Side-chain choices for a minibinder against a RES domain protein

The chemical problem at this site is a mixed surface: hydrophobic side chains on the target's strands lie beside polar groups and exposed loop backbone, and a binder must compensate for the water it displaces. The target is a RES domain-containing protein from Gammaproteobacteria. However plausible, the structures and binding effects described here are computed, not measured.

Target sequence: MIEVYTKEYWLNELKESAQFLESLYRTTVWDNELEFKTEKAVFLGCYAIRKLKESKLLSTELSGFNTSLISHPIRSEHDSIVDEKWSKKYNFGQSDSNELALERLCNQFIHSKIYSPFVPGGQGCMGFFFASDKEYRKQVYYVQLIKIVSLFLSVVHNKKVNLELEVNGAEVSAINLSIHT

Starting binder, 68 residues: RKFLEKLFLFFRRLDQQADFSPEAQPFFPPFFDLYFAYVDSDDDDDDDELEEKLAEMIERFRRFLRRR

The predicted pose of the binder on its target:
Amino acid sequence: MIEVYTKEYWLNELKESAQFLESLYRTTVWDNELEFKTEKAVFLGCYAIRKLKESKLLSTELSGFNTSLISHPIRSEHDSIVDEKWSKKYNFGQSDSNELALERLCNQFIHSKIYSPFVPGGQGCMGFFFASDKEYRKQVYYVQLIKIVSLFLSVVHNKKVNLELEVNGAEVSAINLSIHT
Amino acid sequence: RKFLEKLFLFFRRLDQQADFSPEAQPFFPPFFDLYFAYVDSDDDDDDDELEEKLAEMIERFRRFLRRR
Repeated sequence: MIEVYTKEYWLNELKESAQFLESLYRTTVWDNELEFKTEKAVFLGCYAIRKLKESKLLSTELSGFNTSLISHPIRSEHDSIVDEKWSKKYNFGQSDSNELALERLCNQFIHSKIYSPFVPGGQGCMGFFFASDKEYRKQVYYVQLIKIVSLFLSVVHNKKVNLELEVNGAEVSAINLSIHT
Repeated sequence: RKFLEKLFLFFRRLDQQADFSPEAQPFFPPFFDLYFAYVDSDDDDDDDELEEKLAEMIERFRRFLRRR
């Protein structure tokens, strides 16, 4: 539980995390420092949201916020797969549509057994593969980066923020998020 | 490599569409299959099979957009 007086400090951390995550669309080099900063921003943002919800500092609308995403089932032979790559254990040819409530989504990241930013070609993060220690033996989730940024900003503004991804060319420098209010 | 460029451009366009059309979500699994097949191949490989799969996927997506 957190006190009302610390709410603004948590919201500021969340805002900074959202701004950092938005910048990842335009990255041209993905190195170990960026990997660390990304994980920190995601986990700290999710932790902040959970603390605010547990302290009843979120509106009823945001407390009921659902995030639409997809999941991929674990392969039936996963125990016989000895490869170190986590991705080999899942069937990416199959997907299910899911909705995760706010607290459940945040807990998947906070307690993740699988956490892997999707950064195709080492340029521009597009989203995250993730699964908690309780669910990784069933499925892995994929969530678009835009949905995480939208969630974080919605909490900061205490109302749903709708975002659009603008892809204006092949170069990652041409990717922008715009806000509908 | 040009294969990766095509794959990533198409994925970004798919990602853009997925917020506005739930019917676009079924295109993610073929993309992830193709991406992980490429990454996992240790690839000095002949990628002709992967390029054929990519072309088919792009054409399926173009048909989807025309039906909208």

The binder engages through two helices. On the first, Phe11 rests against target Phe118 and Met126. On the second, Phe32 and Phe36 share target Phe92 and Phe129. Each round modifies the incumbent, the best design so far, and only improvements carry forward.

Round 1 changes Phe8 to Tyr, Phe32 to Arg and Asp40 to Lys, and the variant shows far poorer predicted binding. No reliable pose emerges. Phe32 had sat among target Phe92, Phe118, Phe129 and Tyr142, where burying a charge is probably costly, and Lys40 would face Asp40's salt-bridge partner, target Lys85, with a like charge.

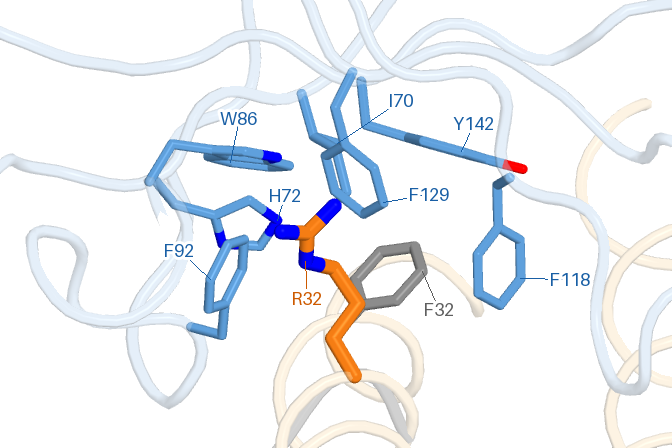
Phe32 to Arg, overlaid on the earlier pose near target Phe92, Phe118 and Phe129, with the old side chain gray, the new one orange and target residues blue. The close-ups each come from a single predicted structure, whose polar contacts are dashed; the discussion ignores those that don't recur across predictions.

In round 2, Asp15 to Ser with Phe36 to Tyr lowers predicted affinity relative to the incumbent. Asp15 had hydrogen-bonded to target Gln144, while Phe36 lay against target Ser87, Phe92 and Phe129. The new pose is uncertain, but serine may fall short of its partner, and the tyrosine hydroxyl may lack one.

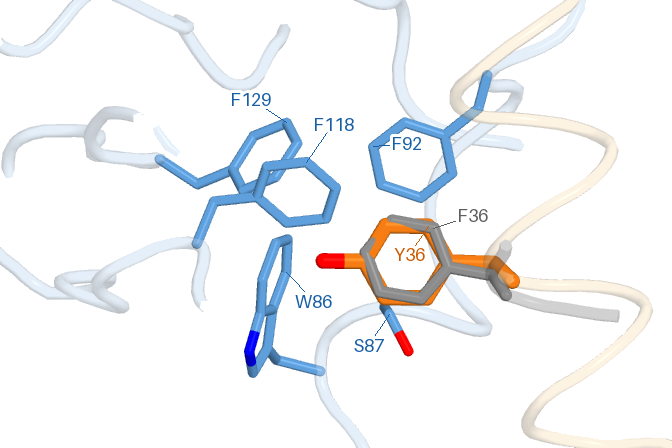
Phe36 to Tyr beside target Ser87, Phe92 and Phe129.

Round 3 tries Phe8 to Ile, Phe32 to Gly and Val39 to Arg. The verdict is a large predicted loss, with no dependable pose. Glycine would vacate the aromatic pocket that Phe32 fills, although disturbances at target Pro120, beside Phe8, and target Lys85, grazed by Val39, could contribute.

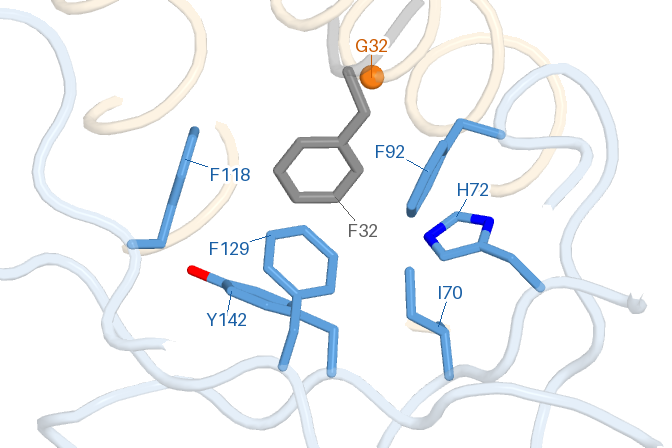
Phe32 to Gly among target Phe92, Phe118, Phe129 and Tyr142.

Round 4 assesses Gln16 to Ala with Phe20 to Leu, and modelled binding is stronger than the incumbent's. Ala16 gives up a hydrogen bond to the backbone of target Leu165 but keeps target Val167, which binder Arg12 now also touches. Neither residue at position 20 holds a lasting contact, so the gain has no clear structural explanation. Both changes carry forward.

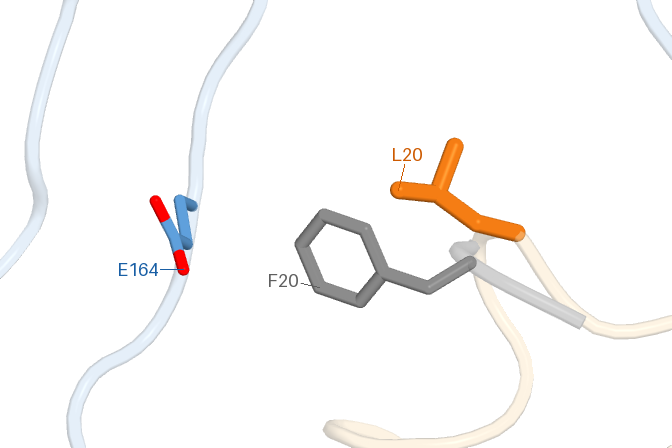
Phe20 to Leu near target Glu164.

Round 5 puts Arg12 to Tyr and Phe32 to Met into the new incumbent, giving what is predicted to be a far poorer binder. It cannot be placed reliably. Tyrosine may forfeit Arg12's hydrogen bond to the backbone of target Ala170, and flexible methionine may fit the aromatic pocket less well than a flat ring.

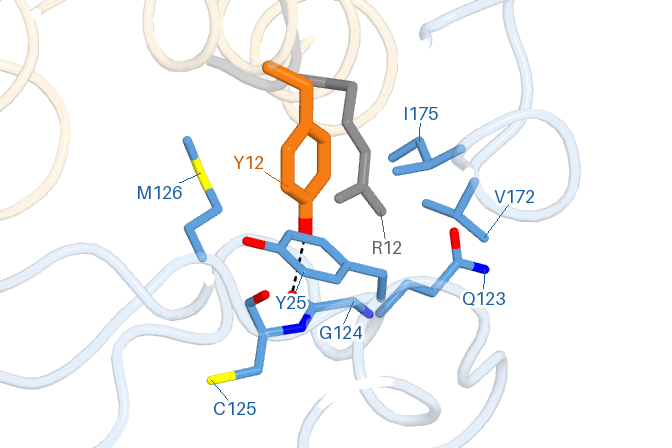
Arg12 to Tyr near target Met126, Val172 and Ile175.

The round 6 variant, with Leu9 to Gly, Arg12 to Gln and Pro29 to Ala, shows essentially unchanged predicted binding. Position 9 lets go of target Gly169 and Ala170, Gln12 retains only target Val172, and Ala29 merely brushes the loop around target Ser95. The lost contacts appear dispensable, unless opposing effects cancel.

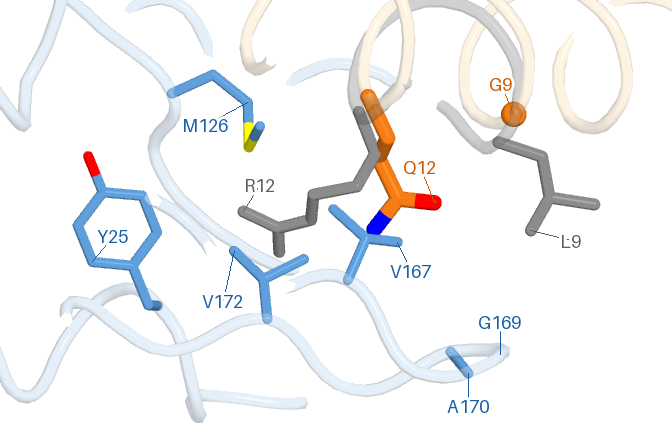
Arg12 to Gln and Leu9 to Gly near target Gly169, Ala170 and Val172.

In round 7, Ala18 to Leu with Asp33 to Asn keeps computed affinity at the incumbent's level. Leu18 sits more fully against target Gln144, and Asn33 meets target Phe92 and hydrogen-bonds to the backbone of target Gly93. Added contacts need not improve a design, and neither change is kept.

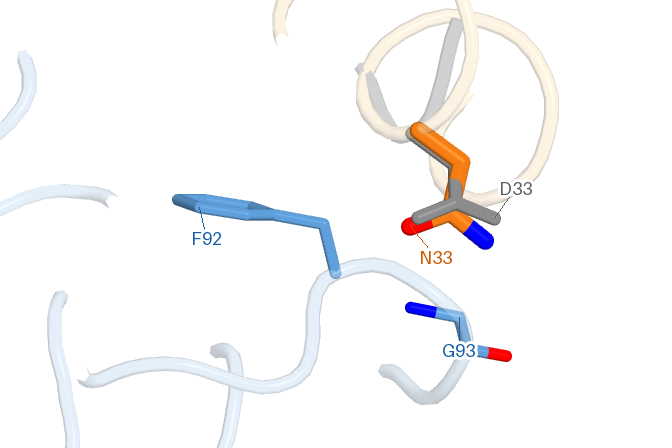
Asp33 to Asn beside target Phe92 and Gly93.

Round 8 tests Phe11 to Tyr and Phe36 to Arg, and the prediction is a heavy loss. The original rings touched target Phe118, Met126 and Tyr142, and target Trp86, Phe92 and Phe129, respectively. Both changes bring polar groups to largely hydrophobic surroundings, a plausible cause, though no trustworthy pose confirms it.

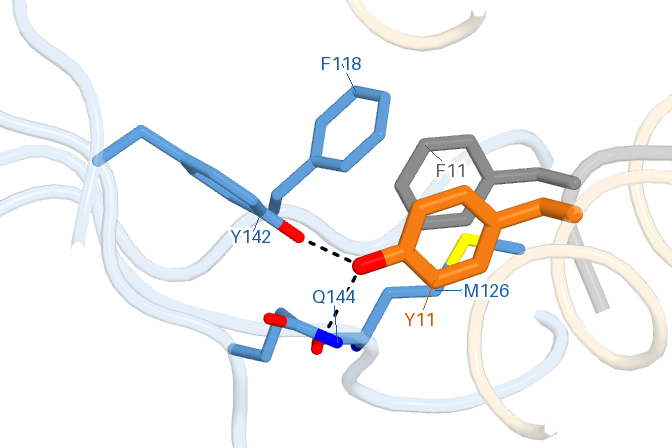
Phe11 to Tyr near target Phe118, Met126 and Tyr142.

Round 9 examines Phe11 to Leu alone, and predicted binding is weaker than the incumbent's. Leucine still reaches target Phe118 and Met126 but misses target Tyr142. Nearby contacts shift, and binder Arg12 loses its hydrogen bond to target Ala170. Hydrophobicity alone seems insufficient here without the ring's reach and shape.

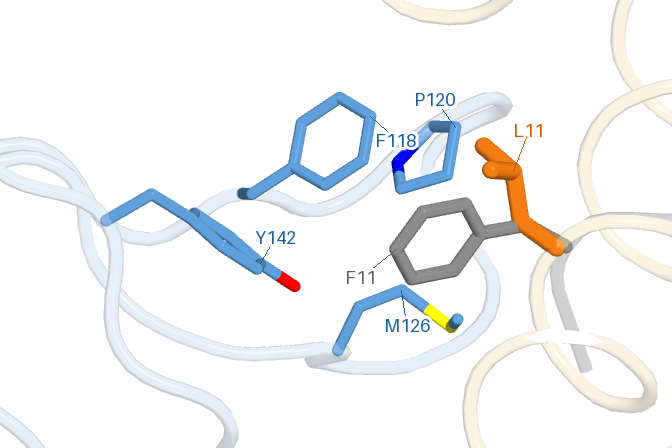
Phe11 to Leu near target Phe118, Met126 and Tyr142.

Round 10 makes Phe28 to His and Phe36 to Gly, and a much poorer binder is expected. No convincing pose is found. Histidine is a more polar ring for the place Phe28 held against target Ile70 and Tyr142, while glycine leaves nothing to cover target Phe92 and Phe129. Either could undermine the second helix's fit.

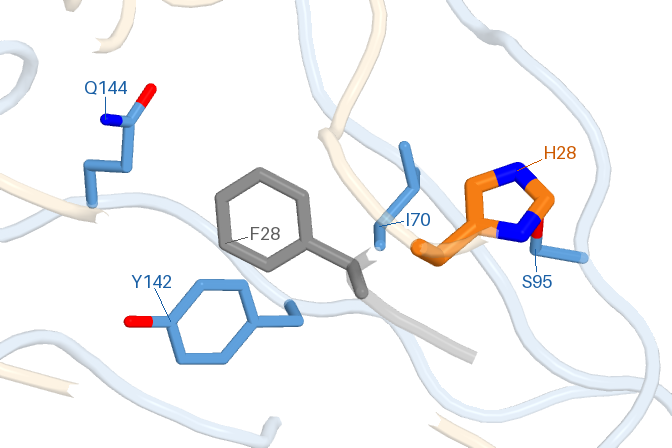
Phe28 to His, overlaid on the earlier pose near target Ile70 and Tyr142.

In round 11, the Pro29 to Ser variant shows better predicted binding. Proline leaned on target Ser95, whereas serine hydrogen-bonds to the backbone of target Phe92 and Gly93. Binder Gln25 also gains a bond to the backbone of target Ser68. Proline cannot donate a hydrogen bond, so a small donor probably suits this loop better. Ser29 is kept.

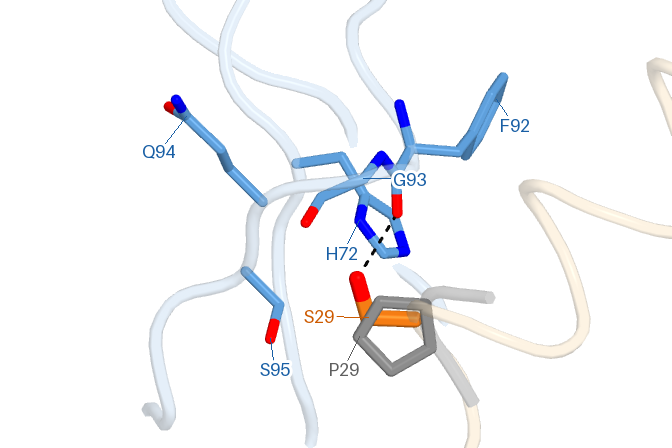
Pro29 to Ser beside target Phe92, Gly93 and Ser95.

Against that incumbent, round 12's Phe8 to Val and Asp46 to Glu raise predicted affinity. Val8 keeps target Pro120 and cedes target Gly121 to binder Leu4, while binder Tyr35 gains contact with the same proline and Gln25 loses its new bond. Position 46, on the third helix, makes no lasting contact. Closer seating around the smaller valine is a reasonable guess, but the changes are not separated, and both are retained.

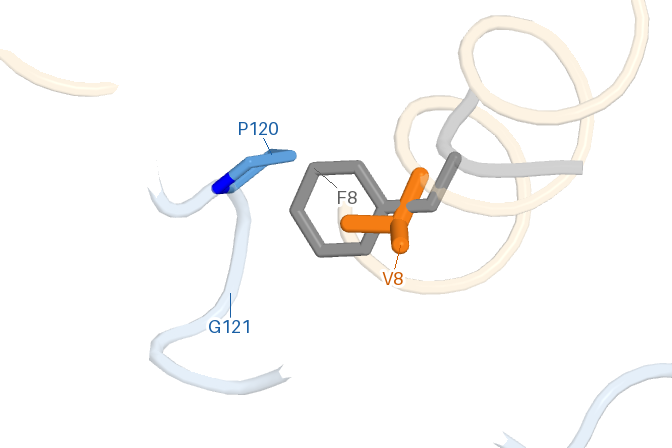
Phe8 to Val beside target Pro120 and Gly121.

Round 13 tries Phe28 to Ile with Phe32 to Met, for a large computed loss. Ile28 holds target Ile70 but loses target Tyr142 and Gln144. Met32 stays in the pocket, exchanging target Phe92 for target His72. These side chains remain hydrophobic, which suggests that the broad faces of the rings matter.

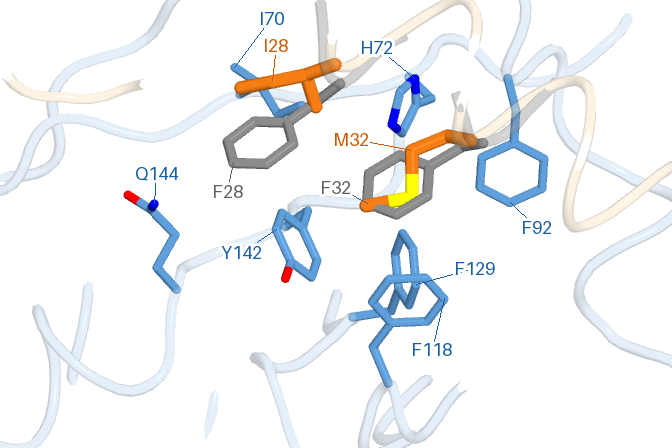
Phe32 to Met and Phe28 to Ile among target Ile70, Phe92, Phe129 and Tyr142.

Round 14 concerns Ala16 to Leu, Phe31 to Leu and Tyr35 to Arg, and modelled binding is far weaker than the incumbent's. Position 16 moves from target Leu165 to target Tyr25, Val167 and Val172. Leu31 leaves target Phe118, and Arg35 brings a charge beside that ring and target Pro120. Binder Phe28 also loses target Ile70 and Tyr142, hinting that the helices sit differently.

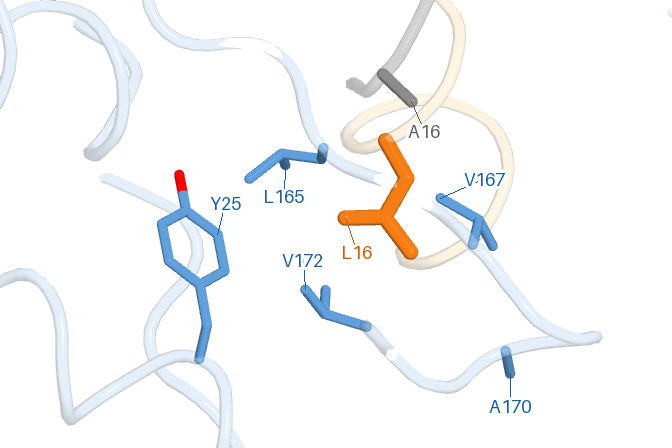
Ala16 to Leu near target Tyr25, Leu165, Val167 and Val172.

Round 15 introduces Arg13 to Gln, Asp15 to His and Phe31 to Ala, and a better binder is predicted. His15 preserves a backbone hydrogen bond to target Gln144, adds a bond to target Tyr142, and lies against target Phe118 and Met126. Ala31 gives up target Phe118, and position 13 has no stable contact either way. Histidine's polar ring plausibly suits this mixed patch, though its share is not isolated. All three changes carry forward.

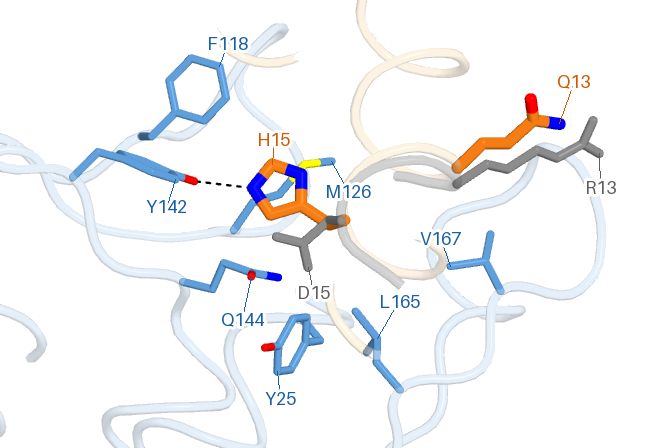
Asp15 to His and Arg13 to Gln, with target Phe118, Met126, Tyr142 and Gln144.

The round 16 variant, Phe32 to Val with Phe36 to Asp, shows far poorer predicted binding. Val32 no longer reaches target His72, Phe118 or Tyr142. Asp36 trades aromatic packing for salt bridges to target Lys85 and Lys88, which apparently cannot make up for the missing rings.

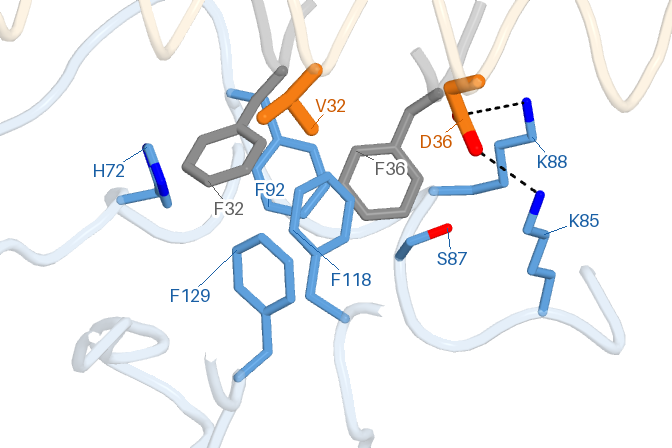
Phe32 to Val and Phe36 to Asp near target Lys85, Lys88, Phe92 and Phe129.

In round 17, Leu20 to Asn, Tyr35 to Val and Phe36 to Trp lower expected affinity relative to the incumbent. Position 20 loses target Glu164, and the binder adopts another pose, with Val35 on target Leu177 and Trp36 against target Leu153 and His157, hydrogen-bonded to target Glu22. Tryptophan may be too bulky for the original site, but any of the changes could drive the move.

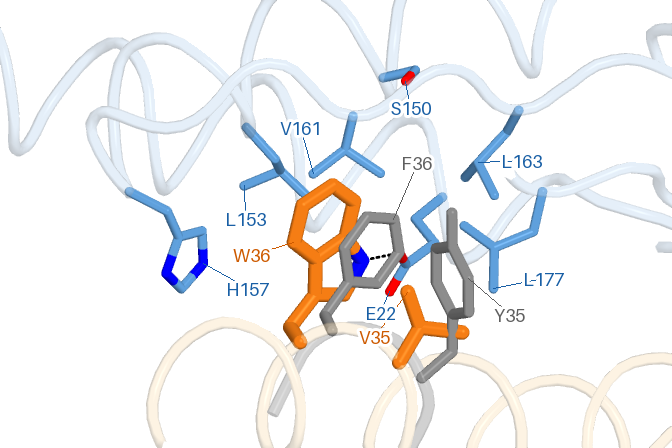
Phe36 to Trp and Tyr35 to Val, with the old binder overlaid on the new pose near target Glu22, Leu153, His157 and Leu177.

The best design is the one from round 15, confidently modelled and predicted to bind far better than the start. It carries Val8, Gln13, His15, Ala16, Leu20, Ser29, Ala31 and Glu46.

Final sequence: RKFLEKLVLFFRQLHAQADLSPEAQPFFSPAFDLYFAYVDSDDDDEDDELEEKLAEMIERFRRFLRRR

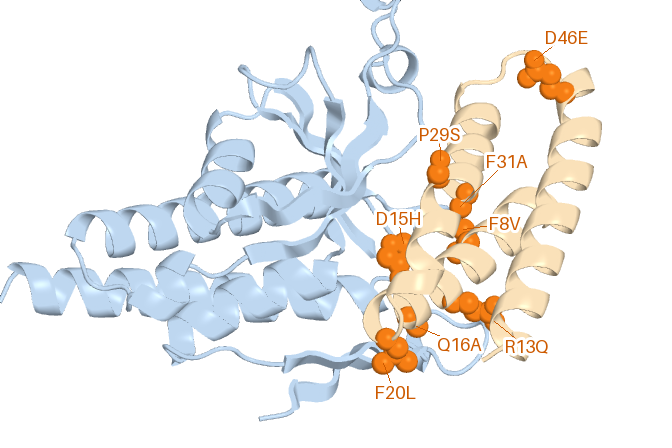
The final complex, with the target pale blue, the binder pale orange and side chains that differ from the start as orange spheres.

The predictions favor phenylalanine at binder positions 11, 28, 32 and 36, covering target Ile70, Phe92, Phe118, Met126, Phe129 and Tyr142. Every variant that replaces one fares worse, although only Phe11 is tested alone. Around that core, they favor a small hydrogen-bond donor at 29 and, on evidence from combined changes, a polar ring at 15 and compact side chains at 8 and 16. Tyr35 and the Asp40 salt bridge are prudent to keep, while positions 9, 12 and 31 appear more forgiving. The changes to avoid are those that shrink the core rings, add charge or polarity to them, or exchange their packing for salt bridges.